# Antibody Fv variants against a HIRAN domain-containing protein from Psychroflexus

Target sequence: MNSSCTAISPNASTMKTVTYEICDPSLFNQAASSINTKHQLHFSAALIKSDQSDYFTQHQTQPRMGSFVSLIYHNNHIKVVNETNTCLGYLPEKFLYLKDYLKLKIEFVGMITYQNNNDLMVDIMPL

Starting Fv, with heavy (HC) and light (LC) chains each numbered sequentially: VH: EVQLQQSGAEVVRSGASVKLSCTASGFDLATYLIHWVKQRPEKGLEWIGWILAGVDTYYVPKFQGKATMTADTSSNTAYLQLSSLTSEDTAVYYCNALVKISDITYDYWGQGTLVTVSA VL: DIVMTQSQKFMSTSVGDRVSITCKASQNVSYLLAWYQQKPGQSPKLMIYSASSRQTGVPDRFTGSGSGTDFTLTISNMQSEDLADYFCQQLASYPRTFGAGTKLELK

Here is the predicted structure of the unmutated complex.
């Protein structure tokens, strides 16, 4: 399991591609905690590592807009998968709070709302 | 035994507000989404949204400003407040939860609360 | 909003019949579709989730089928206790929406 920090967006434009690494998760988690006293369960996000996913490696393209996704917690990451459980990428680390809701067996569904060669955006909602 | 028990029928005047309750027993309300659903005979079932107590809410846009969902975890009770009532708000209102027990999802509904809006 | 259409508002049937209730979505909902039963004066009861998965305690004479936009609830060997309203609901997109319902009536 890769223990590297995941990239996050530090600005309000969460629909844009975000690429950087933060290696101190306590500092990152403090900032996320101080912003919200409640967690968003319905949101849009850009995926991390969508150009290195099992899907992209296998097909050499991103899945179509309108395709459905779901969430799996695995190895301190929130994995985004398609209907055949093929990995499409990961949610940014700021959404790691979702692990608690996945543990409570709250299921999430989503849809791809934007794609190009290297990027995917998803809209995520609880069932 | 899992149960969602709703408050009794209400007759209220147009322009007033009403607050409906939904008390959970047999599970911790704070760990599940509590949905609210409106039912009128000619309009069928309409989903209002959900609340996860102390965490987040979602409202269908047509119900924003009309409906306010809150919860009191100490009494294990969810609330639906309807404001600025009109005849369009006359309906049965249900609370609903999908409760997971031993990896099986169970669908529980309250018995419904009739709200009647009078002129 | 995704419109869920149940083209038959009423269906006349007899005990022992095979009944098929249809539901059409205005756009793809994959298998994210549920069927509910509602009897007069009662709250809805979940019968089928994920298009074809039977909820615990639901008799196996109830079968859900379909995916995408076209869905069917089939009741084989219809029983008198099956006389009710039946609604489909899509869970693929917010707002979640219900069909207008199909009422089974005894012929």
């Amino acid at each position: 399991m890769n223990s590297s920090c995941t990239a996050i967006s530090p600005n309000a434009s969460t629909m844009k591609t975000v690429t950087y690494e933060i290696c101190d998760p306590s500092l990152f988690n403090q900032a996320a905690s101080s912003i919200n006293t409640k967690h968003q369960l319905h949101f849009s996000a850009a995926l991390i590592k969508s150009d290195q996913s099992d899907y992209f490696t296998q097909h050499q393209t991103q899945p179509r807009m309108g395709s459905f996704v779901s969430l799996i917690y695995h190895n301190n990451h929130i994995k985004v998968v398609n209907e055949t459980n093929t990995c499409l990428g990961y949610l940014p680390e700021k959404f790691l709070y979702l692990k608690d809701y996945l543990k409570l067996k709250i299921e999430f569904v989503g849809m791809i709302t934007y794609q190009n060669n290297n990027d995917l955006m998803v809209d995520i909602m609880p069932l | 035994e899992v149960q969602l028990q709703q408050s009794g029928a209400e007759v209220v005047r147009s322009g007033a507000s009403v607050k409906l309750s939904c008390t959970a027993s047999g599970f911790d309300l704070a760990t599940y989404l509590i949905h609210w659903v409106k039912q009128r005979p000619e309009k069928g079932l309409e989903w209002i949204g959900w609340i996860l107590a102390g965490v987040d809410t979602y409202y269908v846009p047509k119900f924003q400003g009309k409906a306010t969902m809150t919860a009191d975890t100490s009494s294990n009770t969810a609330y639906l407040q309807l404001s600025s009532l009109t005849s369009e708000d006359t309906a049965v209102y249900y609370c609903n939860a999908l409760v997971k027990i031993s990896d099986i999802t169970y669908d529980y509904w309250g018995q419904g609360t009739l709200v009647t809006v009078s002129a | 909003d995704i419109v869920m259409t149940q083209s038959q508002k009423f269906m006349s049937t007899s005990v022992g019949d095979r009944v098929s209730i249809t539901c059409k979505a205005s756009q793809n909902v994959s298998y994210l579709l549920a069927w509910y039963q509602q009897k007069p004066g009662q709250s809805p009861k979940l019968m089928i989730y994920s298009a074809s998965s039977r909820q615990t305690g639901v008799p196996d004479r109830f079968t859900g089928s379909g995916s995408g936009t076209d869905f069917t609830l089939t009741i084989s060997n219809m029983q008198s206790e099956d006389l009710a309203d039946y609604f489909c609901q899509q869970l693929a997109s917010y707002p979640r929406t219900f069909g207008a319902g199909t009422k089974l009536e005894l012929k």

All structures and outcomes here come from computed predictions, not from measurements.

## CDR-H2 and the CDR3 loops

The first variant combines HC V55A and LC Y94N. In the starting baseline, HC V55 rests against target H39 and Y101, while LC Y94 contacts target H42 and M125 and hydrogen-bonds to the P126 backbone. The variant is a far poorer predicted binder. It has no reliable pose, possibly because both smaller side chains give up packing surface.

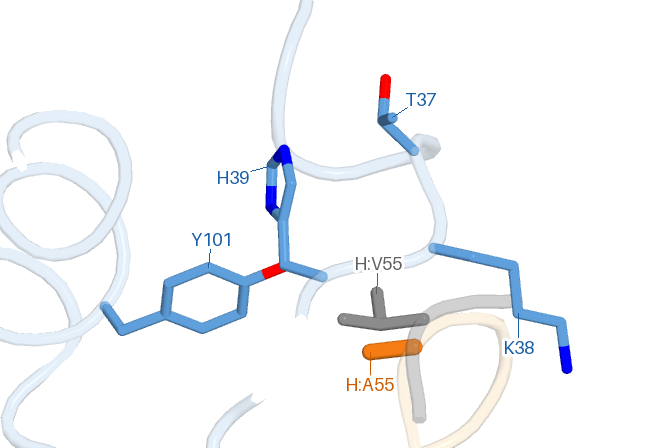
HC V55A near target T37, K38, H39 and Y101, with the old side chain gray, the new one orange and target residues blue. These views use one predicted model apiece and draw its polar contacts as dashes; a bond that most other predictions lack is treated as absent in the text.

HC V55Y enlarges the same valine, and LC R96Y replaces an arginine that touches target L127 and hydrogen-bonds to the P126 and L127 backbones. Together they are expected to reduce affinity sharply. No dependable complex emerges, but tyrosine probably cannot reproduce arginine's multiple hydrogen bonds.

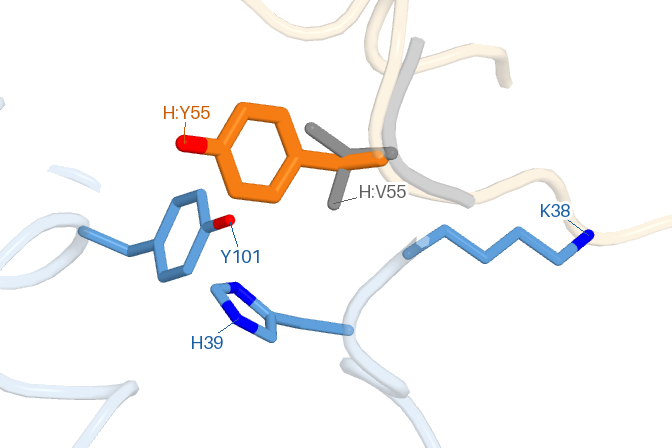
HC V55Y overlaid on the baseline pose, with target K38, H39 and Y101.

LC R96Y is next paired with HC D103N, which neutralizes an aspartate salt-bridged to target K105. This too is a much poorer predicted binder, with no trustworthy pose. The shared LC edit is a plausible cause, although it is never tested alone.

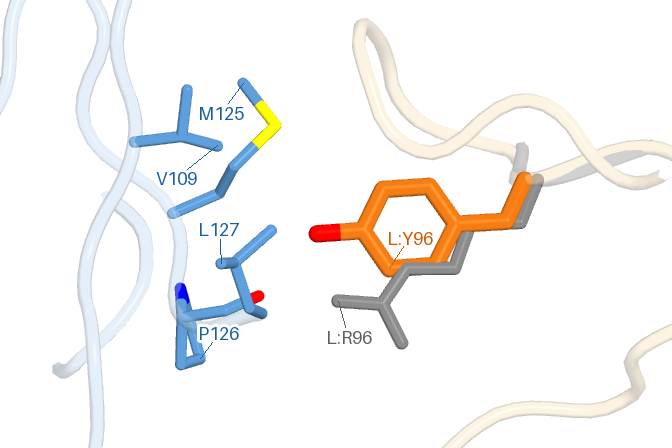
LC R96Y overlaid on the baseline pose, with target V109, M125, P126 and L127.

## CDR-L1 and CDR-H2 around target F68 and L41

HC G54V changes a glycine that grazes target T37 and K38, and LC L32T changes a leucine lying against target F68. The pair is expected to reduce affinity. The valine only brushes target K38 and the threonine only brushes F68. HC V55 gains a backbone hydrogen bond to target H39, which apparently does not offset the lost hydrophobic packing.

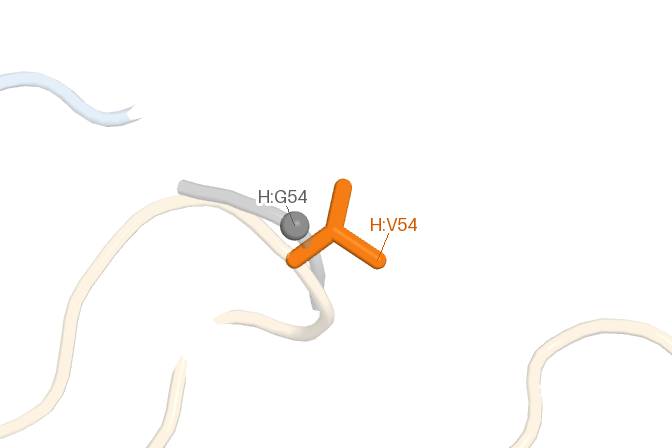
HC G54V, with no target residue near enough to be drawn.

With HC D103L and LC L32Q, the residues facing target K105 and F68, respectively, change together. The result is a poorer predicted binder. Neither replacement holds a consistent contact, likely because leucine cannot form a salt bridge and polar glutamine is less suited to a phenyl ring.

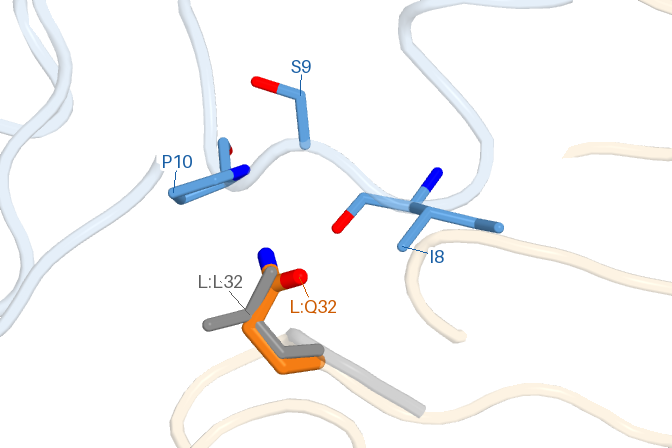
LC L32Q near target I8, S9 and P10, with the old binder overlaid on the new pose.

HC L52V shortens a side chain touching target L41, Y101 and I106, while LC S93N alters a serine that skims target M125. These edits are expected to reduce affinity. In a shifted pose, the valine keeps only target L41 and the asparagine grazes M111 and M125, although HC L33 gains target I106. Valine seems too short to span this hydrophobic patch.

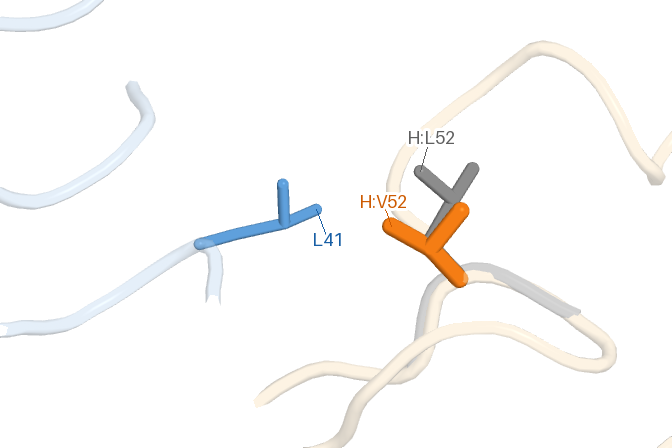
HC L52V beside target L41, with the old binder overlaid on the new pose.

Another variant carries HC W50Y and LC S30L. The tryptophan contacts target L41 and P126, and the serine contacts target F68 and hydrogen-bonds to E83. It is a poorer predicted binder. Tyrosine retains only target P126 and leucine only F68, while HC L52 loses target L41 and HC L33 gains target I106. The smaller ring and the missing serine hydroxyl may both contribute.

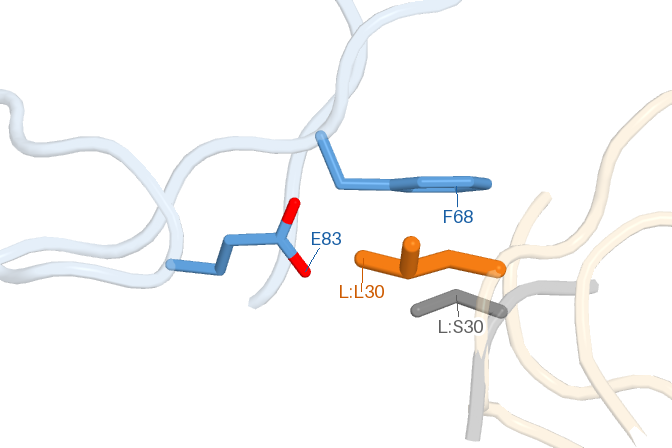
LC S30L beside target F68 and E83.

## Polar contacts and their neighbors

In CDR-L3, LC A92S changes an alanine against target F68, and LC Y94R replaces the tyrosine at target H42, M125 and P126. The combination is expected to reduce affinity greatly. The pose is too uncertain to assign contacts, but a flexible, charged arginine is probably a poor substitute for the aromatic ring.

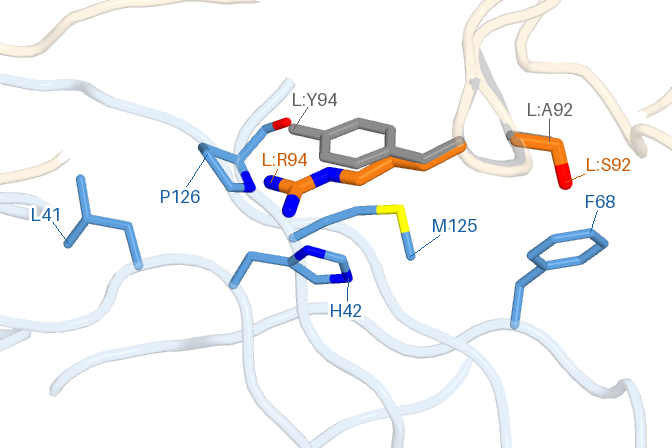
LC Y94R and A92S overlaid on the baseline pose, with target L41, H42, F68, M125 and P126.

HC D56L and HC K100V exchange charges for hydrophobic groups. The aspartate touches target H39 and L41 and hydrogen-bonds to the L41 backbone, while the lysine lies along target K105 and forms a salt bridge with E107. A far poorer predicted binder results, with no credible pose. Neither new side chain can make those polar interactions, which may explain the loss.

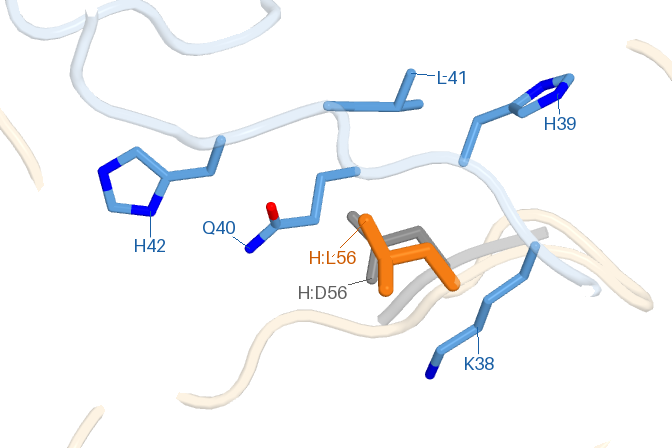
HC D56L overlaid on the baseline pose, with target K38 through H42.

LC V29L enlarges a residue that grazes target F68, and LC L32G removes a side chain resting on that ring. This pair is expected to reduce affinity. The pose moves, leaving the new leucine faintly touching target G66 and F68, and the glycine faintly touching F68. LC Y31 picks up target F68 and a hydrogen bond to the E83 backbone, but LC S30 loses its own bond to that glutamate. As with threonine and glutamine, lost packing at LC 32 is a likely cost.

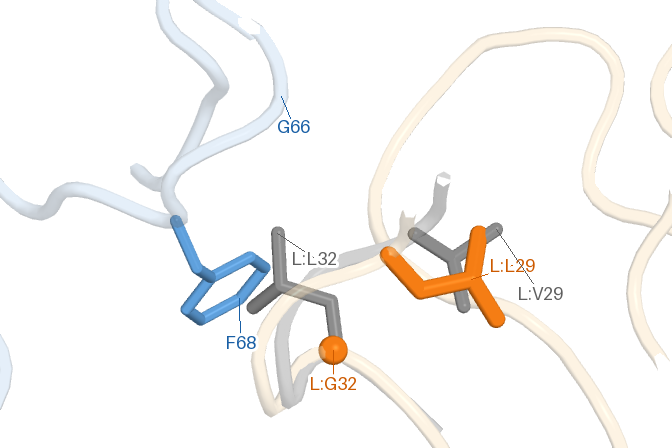
LC L32G and V29L near target G66 and F68, with the old binder overlaid on the new pose.

## Packing around target L41 and the C-terminus

HC L33F changes a CDR-H1 leucine that contacts target P126, and HC L98Y changes a CDR-H3 leucine with no consistent contact. The variant is a better predicted binder and becomes the baseline. In its shifted pose, HC F33 spans target L41, I106 and P126, while HC Y98 still lacks a stable partner. HC V55 gains a backbone hydrogen bond to target H39, and LC L32 reaches target L127. Meanwhile, HC L52 loosens from target L41 and Y101, and HC K100 from target K105. Broader hydrophobic coverage by phenylalanine plausibly helps, though neither edit is isolated.

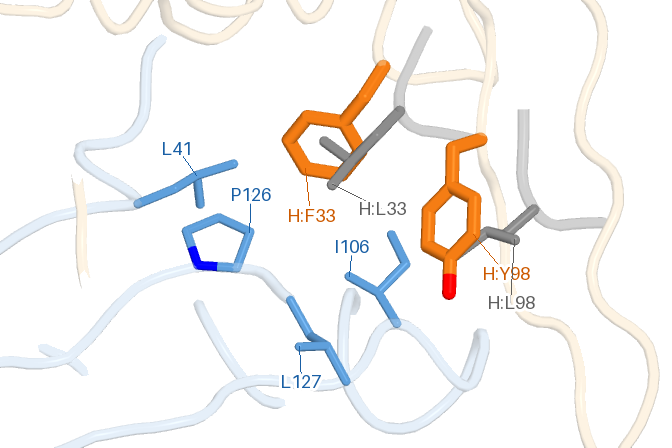
HC L33F and L98Y with target L41, I106, P126 and L127.

On this baseline, HC Y98L reverts the unengaged tyrosine, and LC Y94F removes the hydroxyl from the residue bonded to the target P126 backbone. The edits are expected to reduce affinity. The pose shifts, HC L98 remains unengaged, and LC R96 gains packing against target L127. LC F94 contacts target H42, M125 and P126 without the hydrogen bond, suggesting that the hydroxyl matters, although the reversion may also contribute.

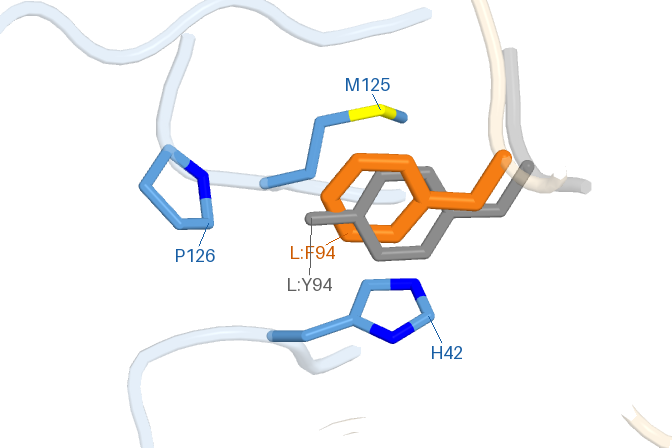
LC Y94F with target H42, M125 and P126.

HC L52F enlarges a leucine that now only grazes target L41 and Y101, while HC K100A trims a lysine that no longer holds a contact. The pair is expected to enhance affinity, and both edits join the baseline. After a change in pose, HC F52 sits against target I35, L41 and Y101. HC A100 contacts target E107 and L127 and forms a backbone-to-backbone hydrogen bond with E107. HC T31, V55 and Y98 gain target F28, N36 and L127, respectively, though the valine leaves target Y101. The ring may fill the hydrophobic patch while the small alanine lets CDR-H3 approach more closely.

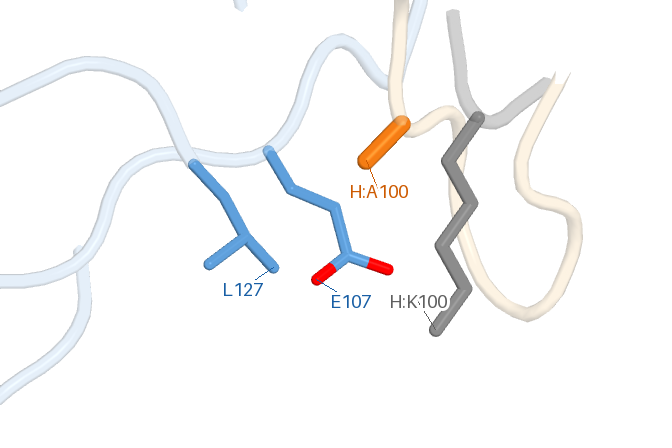
HC K100A beside target E107 and L127, with the old binder overlaid on the new pose.

## Backbone contacts and the interface rim

HC D56F replaces the aspartate touching target Q40 and L41 and bonded to the L41 backbone. HC S102N accompanies it, at a serine whose backbone hydrogen-bonds to target K105 and E107. This variant is a much poorer predicted binder. The phenylalanine contacts target I35, H39 and L41 in a shifted pose, but the asparagine holds no contact. HC F52 loses target I35, and HC V55 loses target N36 and its bond to H39. The new packing seemingly cannot replace the hydrogen bonds lost from both loops.

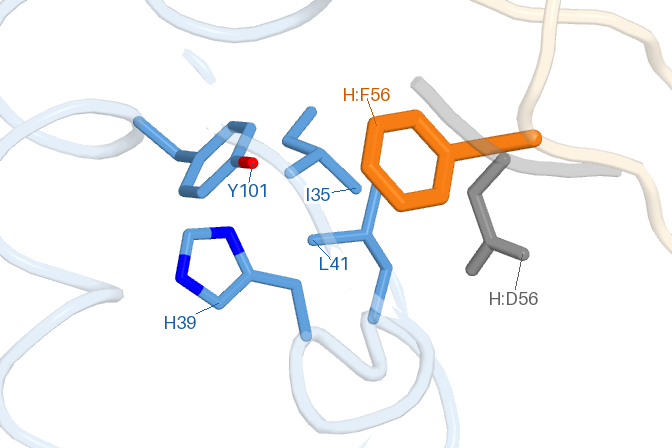
HC D56F among target I35, H39, L41 and Y101, with the old binder overlaid on the new pose.

HC A30M lengthens a residue that skims target N36, and HC Y98K replaces the ring now resting on target L127. Together they are expected to reduce affinity. Neither new side chain finds a stable partner, and the pose moves. HC F33 gains target I106 as HC V99 loses it, and HC V55 trades target N36 and its H39 hydrogen bond for Y101. Lysine is probably less suited than tyrosine to the nonpolar side chain of target L127.

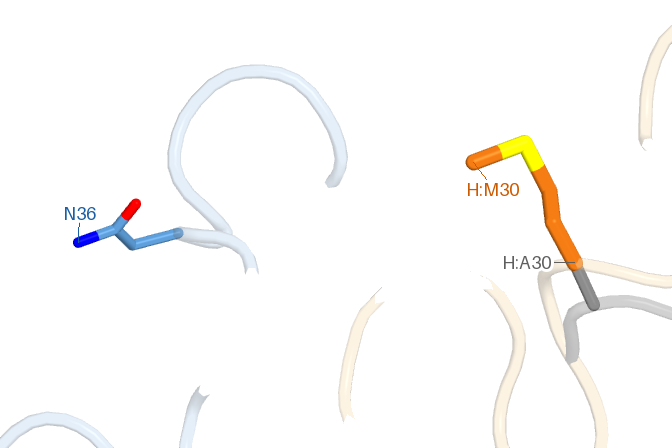
HC A30M near target N36.

HC D56V and LC Y94W alter the residues hydrogen-bonded to the backbones of target L41 and P126, respectively. The outcome is a far poorer predicted binder with no reliable pose. Valine has no hydrogen-bonding side chain and tryptophan lacks tyrosine's hydroxyl, so both anchors may be lost.

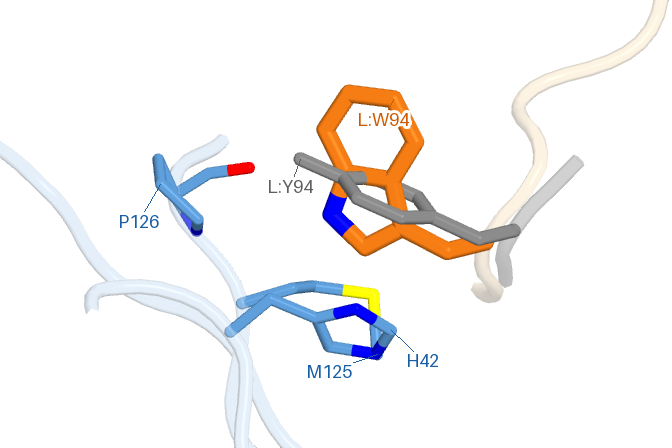
LC Y94W overlaid on the baseline pose, with target H42, M125 and P126.

## The whole interface

The best design carries HC L33F, L52F, L98Y and K100A. It is a far better predicted binder than the starting Fv, and its interface is modelled with confidence.

Final sequence: VH: EVQLQQSGAEVVRSGASVKLSCTASGFDLATYFIHWVKQRPEKGLEWIGWIFAGVDTYYVPKFQGKATMTADTSSNTAYLQLSSLTSEDTAVYYCNAYVAISDITYDYWGQGTLVTVSA VL: DIVMTQSQKFMSTSVGDRVSITCKASQNVSYLLAWYQQKPGQSPKLMIYSASSRQTGVPDRFTGSGSGTDFTLTISNMQSEDLADYFCQQLASYPRTFGAGTKLELK

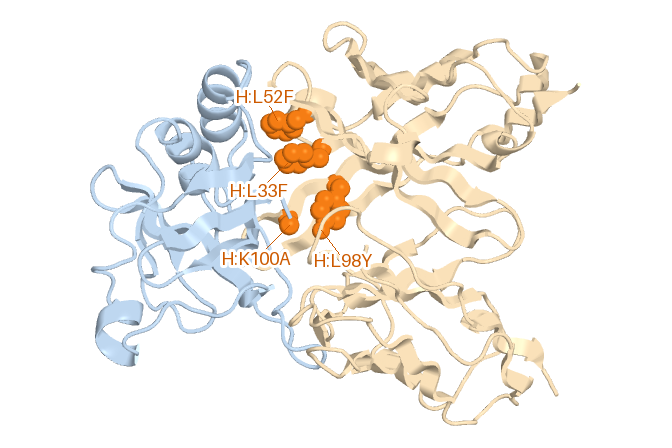
The final complex, with the target pale blue, the binder pale orange and the side chains that differ from the start as orange spheres.

Because every variant pairs two edits, preferences at single positions are inferences. The predictions favor aromatic packing: phenylalanines at HC 33 and 52 around target L41, tryptophan at HC 50 against target P126, and tyrosine at HC 98 against target L127. They also favor leucine at LC 32 beside target F68, and a small residue at HC 100, where CDR-H3 meets the target backbone.

The favored polar anchors are HC D56 at the target L41 backbone, LC Y94 and R96 at the target's C-terminal backbone, and LC S30 at target E83. The predictions argue against trading these hydrogen bonds for hydrophobic bulk, shortening HC 52, or making LC 32 small or polar.